User: What surface does this nanobody cover on its target, a phage ABA sandwich domain-containing protein from Sinorhizobium?

Target: MDLQRVLKRLENADSPSRSLDAAIAEVIGWKKRVEETTDPKTGEKRVRTLWLVPAGDDVGRVPHYTSNLQDAFDLAHAIRPSQTGGCSWVDGRGTAIIGEGEYVPAPSPALALCIAALRILQSEQPRAASG

Starting nanobody: QVQLQESGGGLVQPGGSLRLSCAASGSISYILAMGWYRQAPGKQREQVATILGDSIVTYADSVKGRFTISRDNAKNTVYLQMNSLKPEDTAVYYCNARYINRDGRQQDSWGQGTQVTVSS

Expert: It covers helical residues, including Val27, Ile28, Asp74, His77, Ala78 and Leu121, and nearby loop residues such as Pro54 and Pro81. Numbering is sequential along each chain, not an antibody scheme. All structures and outcomes here are computed, not measured.

User: The first step is L52H+V57A, in CDR2. The binder's Leu52 rests on target Ile28 and Ala78, while Val57 grazes target Gln125. Is predicted binding better, or not?

Expert: Not. It's far worse, with no reliable pose. Polar histidine may suit that nonpolar patch poorly, though V57A could contribute.

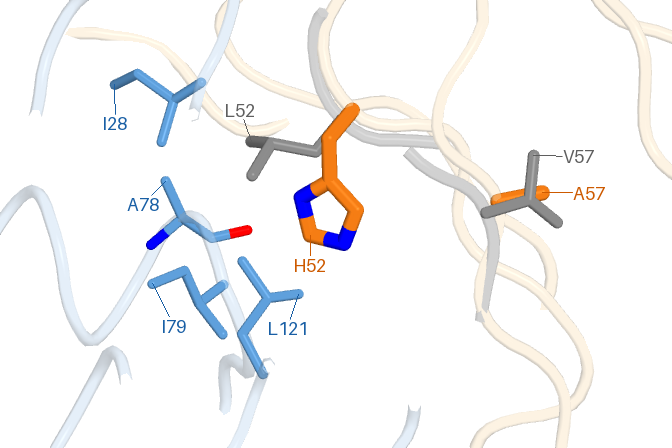
L52H+V57A overlaid on the earlier pose near target Ile28, Ala78, Ile79 and Leu121, with old side chains gray, new ones orange and target residues blue. Throughout, dashed lines are the polar contacts of just the one model drawn; the text counts only contacts that most of the models share.

User: The binder's Tyr30 in CDR1 lies against target Val53 and Pro54, and Gly53 in CDR2 skims target Ile28, Pro54 and Ala55. Would Y30R+G53N be predicted to bind better or worse than the starting design?

Expert: Far worse; the nanobody finds no convincing placement. Losing the ring could cost packing, and asparagine may crowd the space glycine leaves.

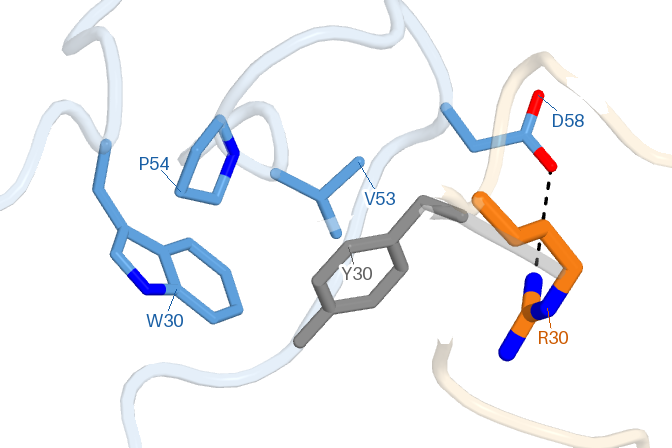
Y30R beside target Trp30, Val53, Pro54 and Asp58.

User: The binder's Ile56 in CDR2 touches target Val27 and Leu121. Arg98 in CDR3 hydrogen-bonds to the backbone of target His77 and Ala78 and leans on Pro81. Tighter or looser in the model after I56L+R98F?

Expert: Looser. Leu56 keeps the same partners. Phe98 meets target Asp74, His77 and Ala78, but its ring cannot make arginine's hydrogen bonds, a plausible cause. The binder's Gln106 also loses its bond to target Asp74, although Gln47 gains one to target Arg80.

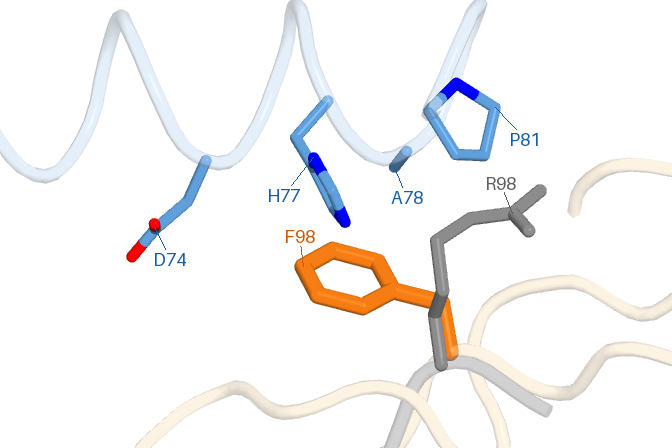
R98F with target Asp74, His77, Ala78 and Pro81.

User: What is the expected outcome of G53E+R98G, replacing the binder's glycine near target Ile28 and its arginine at target His77 and Ala78?

Expert: Probably greatly diminished binding, with no trustworthy pose. Glycine removes arginine's reach, while glutamate adds bulk and charge close to the target. Either could be responsible.

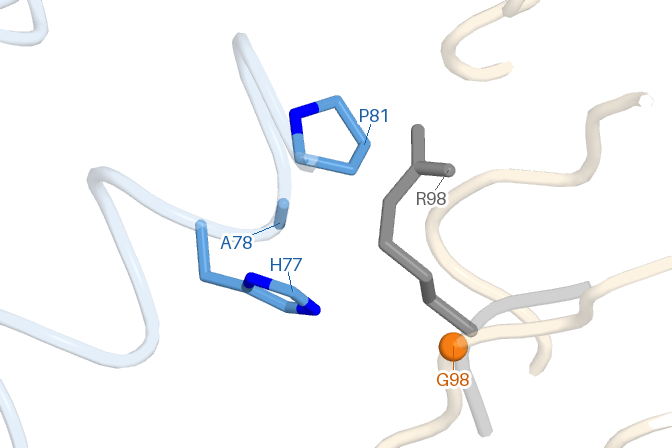
R98G near target His77, Ala78 and Pro81.

User: L52N+I56F+R98I alters the binder's contacts with target Ile28, Val27 and His77, respectively. Is predicted binding better, or not?

Expert: Not. It's much worse, and the complex is too uncertain to read. Asparagine brings polarity to a greasy patch and isoleucine lacks side-chain hydrogen bonds, but the three effects cannot be separated.

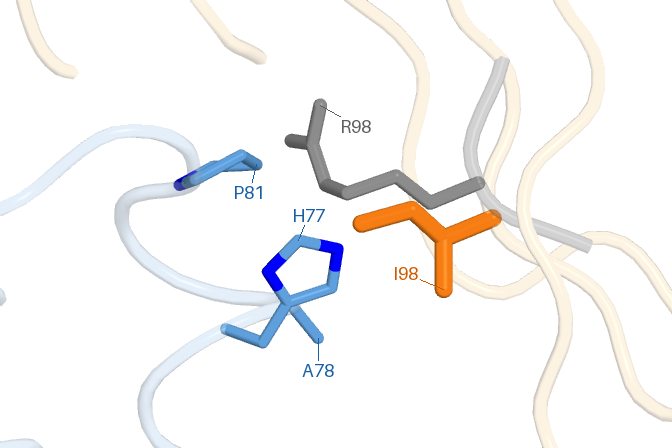
R98I near target His77, Ala78 and Pro81.

User: Would G53S+R98H, at the binder's positions facing target Pro54 and Ala78, be predicted to bind better or worse than the start?

Expert: Far worse, again without a dependable pose. Histidine may be too short to replace arginine, and even serine may be too large for position 53.

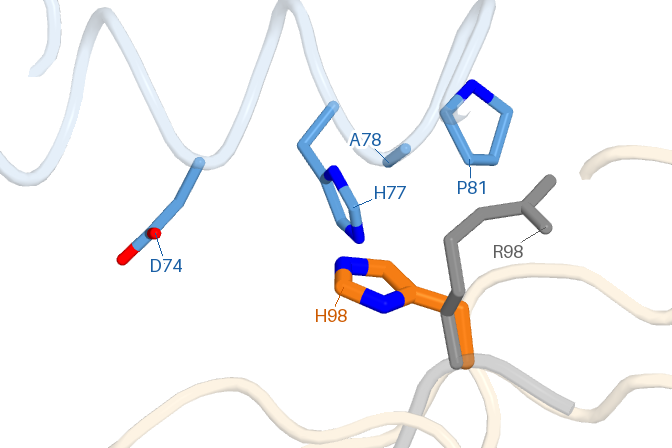
R98H with target Asp74, His77, Ala78 and Pro81.

User: The binder's Ala33 in CDR1 just brushes target Ala78, whose backbone Arg98 holds. Tighter or looser in the model after A33S+R98W?

Expert: Much looser, with no settled placement. Rigid tryptophan may not fit where flexible arginine does, and serine adds polarity beside a methyl group. The starting design remains the current lead.

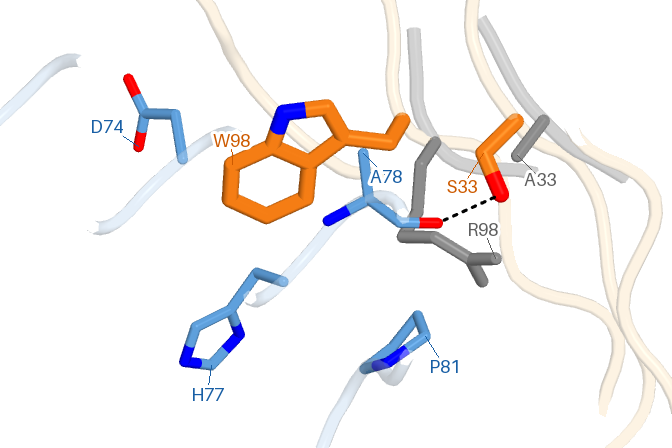
A33S+R98W with target Asp74, His77, Ala78 and Pro81.

User: In the binder, Ala33 and Val57 lightly touch target Ala78 and Gln125, and Ile100 in CDR3 has no lasting contact. What is the expected outcome of A33V+V57I+I100V?

Expert: Probably improved binding, so this becomes the current lead. Val33 now sits firmly against target Ala78, and the binder's Tyr30 gains target Trp30. Ile57 still only grazes the target and Val100 stays clear. Valine may fill a small gap, though no change is tested alone.

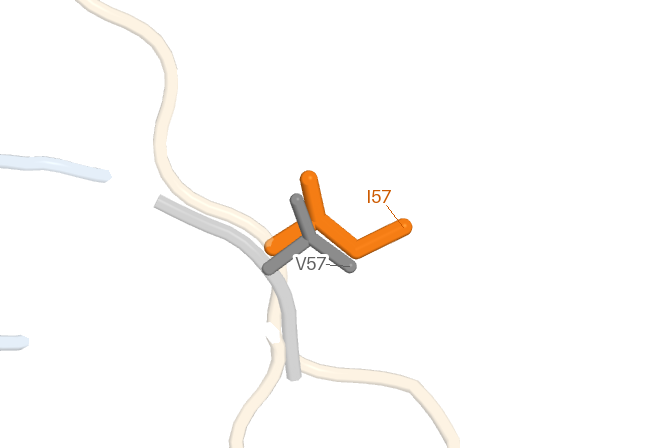
V57I, with no target residue close enough to be drawn.

User: The binder's Ser29 in CDR1 skims target Val53 and Asp58, and Ile56 rests on target Val27 and Leu121. Would S29L+I56Y be predicted to bind better or worse than the current lead?

Expert: Better, and both changes carry forward. Leu29 makes fuller contact with the same partners, while Tyr56 adds target Leu3 and Gln125. The binder's Thr58 regains a hydrogen bond to target Glu124. Both larger side chains plausibly bury more surface.

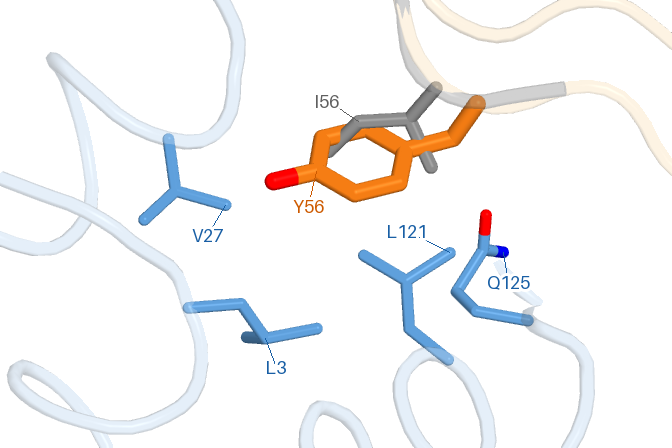
I56Y with target Leu3, Val27, Leu121 and Gln125.

User: The binder's Tyr30 covers target Trp30, Val53 and Pro54, and Tyr56 spans target Leu3, Val27, Leu121 and Gln125. Tighter or looser in the model after Y30F+Y56K?

Expert: Looser. Phe30 keeps its partners, and the binder's Leu32 picks up target Ile28 and Pro54. Lys56 hydrogen-bonds to the backbone of target Val27 but loses Leu3. A charged chain may cover this largely nonpolar patch less well, though Tyr30's hydroxyl could also matter.

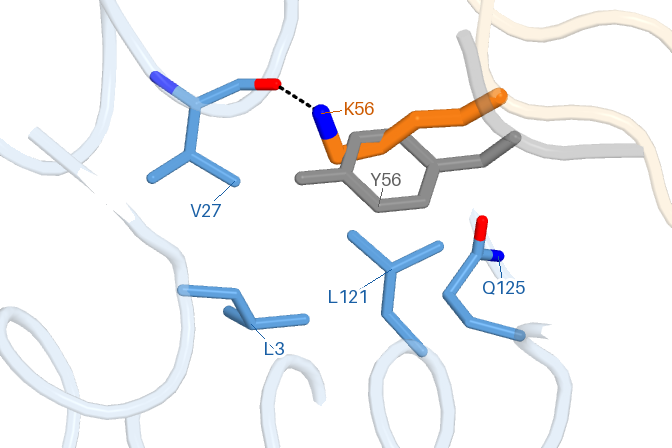
Y56K with target Leu3, Val27, Leu121 and Gln125.

User: What is the expected outcome of L52N+Y56F, with the binder's Leu52 against target Ile28 and Tyr56 on the Val27 and Leu121 patch?

Expert: Probably sharply diminished binding, with no credible pose. Phenylalanine keeps the ring, so suspicion falls on polar Asn52. Still, these two residues only ever appear together, leaving the blame uncertain.

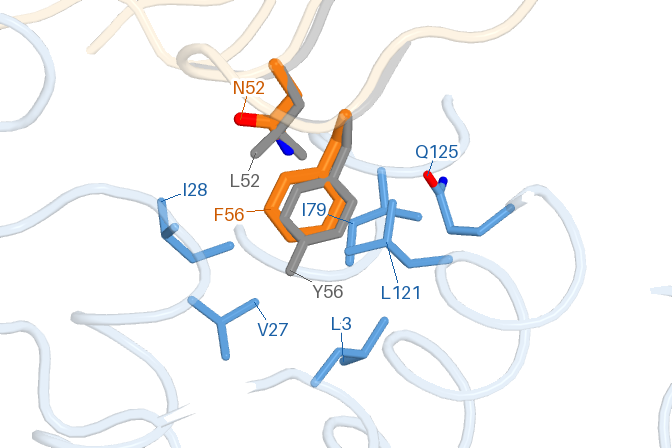
L52N+Y56F overlaid on the earlier pose near target Leu3, Val27, Ile28, Ile79, Leu121 and Gln125.

User: The binder's Leu29 lies on target Val53 and Asp58, and Val33 on target Ala78. Is predicted binding better after L29N+V33I, or not?

Expert: Not. It's worse. Asn29 only grazes Val53, and Ile33, despite its size, only grazes Ala78. The binder's Asp108 loses packing against target His77, while Tyr56 gains a bond to the backbone of target Leu3. Position 29 may need nonpolar bulk, and isoleucine may fit less neatly than valine.

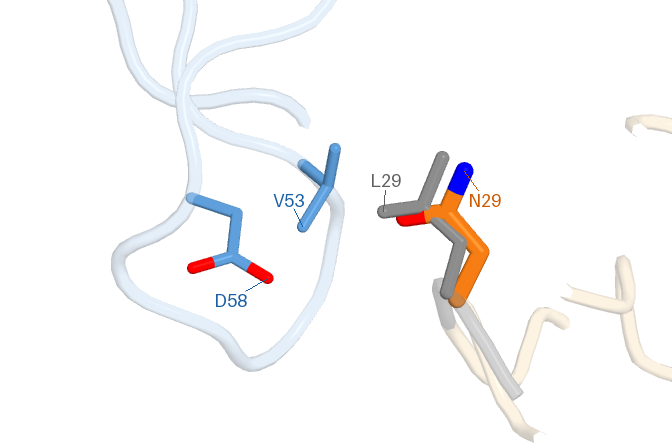
L29N with target Val53 and Asp58.

User: The binder's Leu32 in CDR1 touches target Ala78, and Ile57 brushes target Gln125. Would L32Q+I57M be predicted to bind better or worse than the current lead?

Expert: Neither; about the same, so the lead stays. Gln32 trades Ala78 for target Ile28, hydrogen-bonding to its backbone. Met57 forms a backbone hydrogen bond with Gln125, and the binder's Leu52 reaches target Ile79. These gains may just offset the cost of burying a polar group.

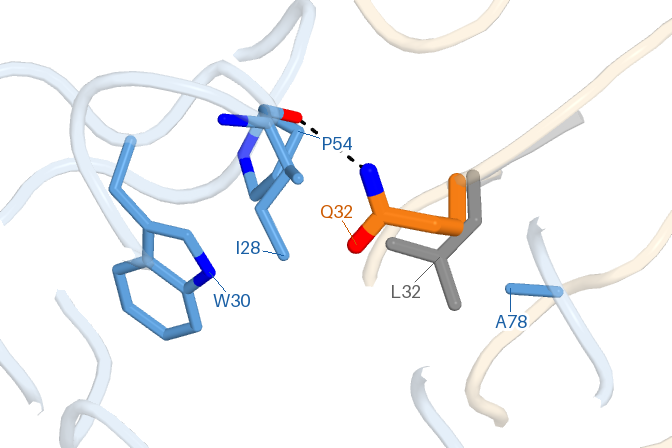
L32Q with target Ile28, Trp30, Pro54 and Ala78.

User: The binder's Tyr56 covers the target patch around Leu121, and Arg102 in CDR3 forms a salt bridge with target Asp58. Tighter or looser in the model after Y56R+R102I?

Expert: Far looser, with no reliable arrangement. Isoleucine cannot keep the salt bridge, and arginine brings charge to a mostly nonpolar patch. Both may hurt.

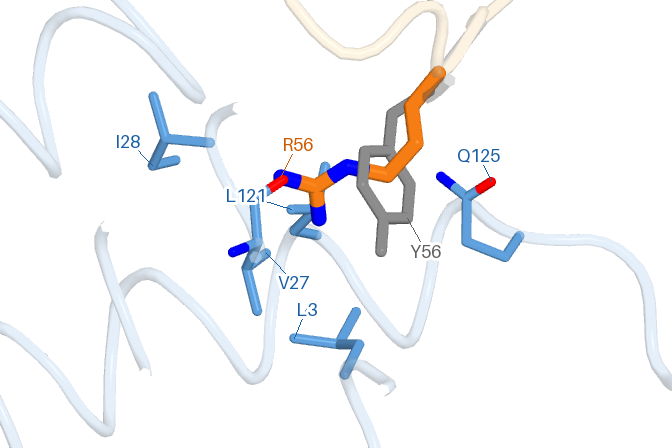
Y56R overlaid on the earlier pose near target Leu3, Val27, Ile28, Leu121 and Gln125.

User: In the binder's CDR3, Asn101 has no persistent contact, while Gln106 touches target Asp74 and hydrogen-bonds to its backbone. What is the expected outcome of N101P+Q106L?

Expert: Probably improved binding, making this the current lead. Leu106 gives up the hydrogen bond but lies across target Asp74, His77 and Ala78. The binder's Arg105 gains contact with target Gln70 and a salt bridge to Asp71, and Leu32 meets target Ile28. Pro101 stays off the target but may stiffen the loop, so either change could help.

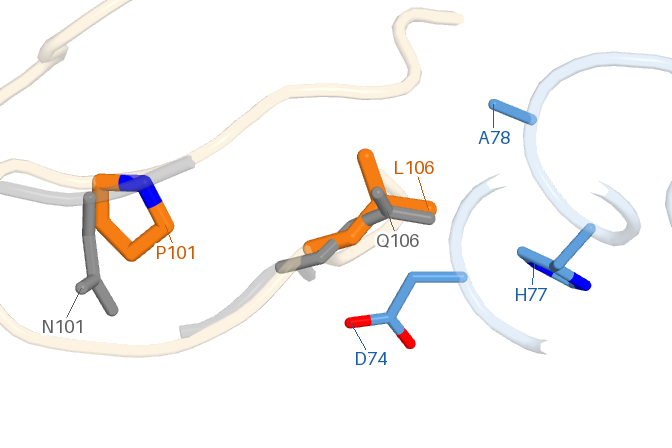
N101P+Q106L with target Asp74, His77 and Ala78.

User: The binder's Tyr56 still spans target Leu3 to Gln125's patch, and Arg98 bonds to the backbone of target Ala78 while touching Pro81. Is predicted binding better after Y56I+R98V, or not?

Expert: Not. It's worse. Ile56 keeps only Val27 and Leu121, and Val98 merely touches Ala78. The binder's Leu106 and Asp108 lose packing against target Ala78 and His77, respectively, although Ile57 gains a backbone bond to target Gln125. Both shorter side chains probably cover too little.

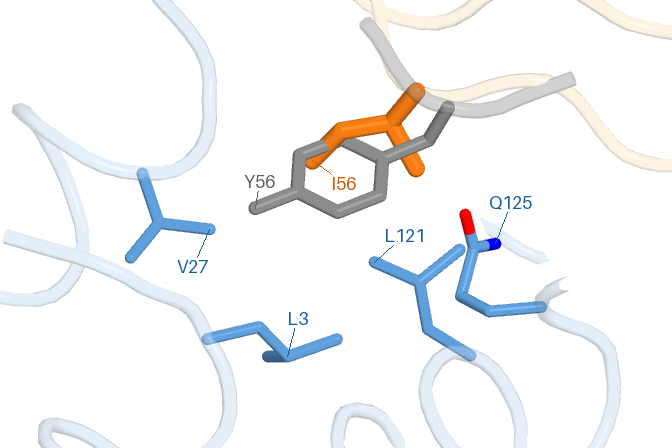
Y56I with target Leu3, Val27, Leu121 and Gln125.

User: Which design comes out best overall?

Expert: The one carrying S29L+A33V+I56Y+V57I+I100V+N101P+Q106L. It is predicted to bind far better than the start, with a confidently modelled interface.

Final nanobody: QVQLQESGGGLVQPGGSLRLSCAASGSILYILVMGWYRQAPGKQREQVATILGDSYITYADSVKGRFTISRDNAKNTVYLQMNSLKPEDTAVYYCNARYVPRDGRLQDSWGQGTQVTVSS

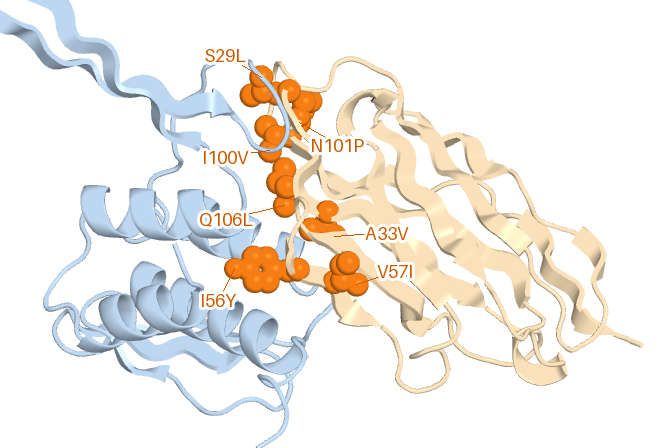
The whole final complex, with the target pale blue, the binder pale orange and side chains that differ from the start as orange spheres.

User: What does this target want from a binder?

Expert: The predictions favor broad nonpolar coverage supported by well-placed charges, though changes come in groups and individual roles are inferred. In the binder's CDR1, that means Leu29 on target Val53, an aromatic residue at 30 over target Trp30 and Pro54, and modestly sized valine at 33. Position 32 appears to accept leucine or glutamine. CDR2 favors Leu52 on target Ile28, tiny Gly53, and Tyr56 across target Leu3, Val27, Leu121 and Gln125.

In CDR3, the predictions favor Arg98 bonding to the backbone of target Ala78, and Leu106, alongside Pro101, covering the same helix. The binder's Arg102 pairs with target Asp58, Arg105 with target Asp71 and Asp74, and Asp108 with target His77.

They argue against polar residues at binder positions 29 and 52, a side chain at 53, positive charge at 56, and giving up Arg98 or Arg102.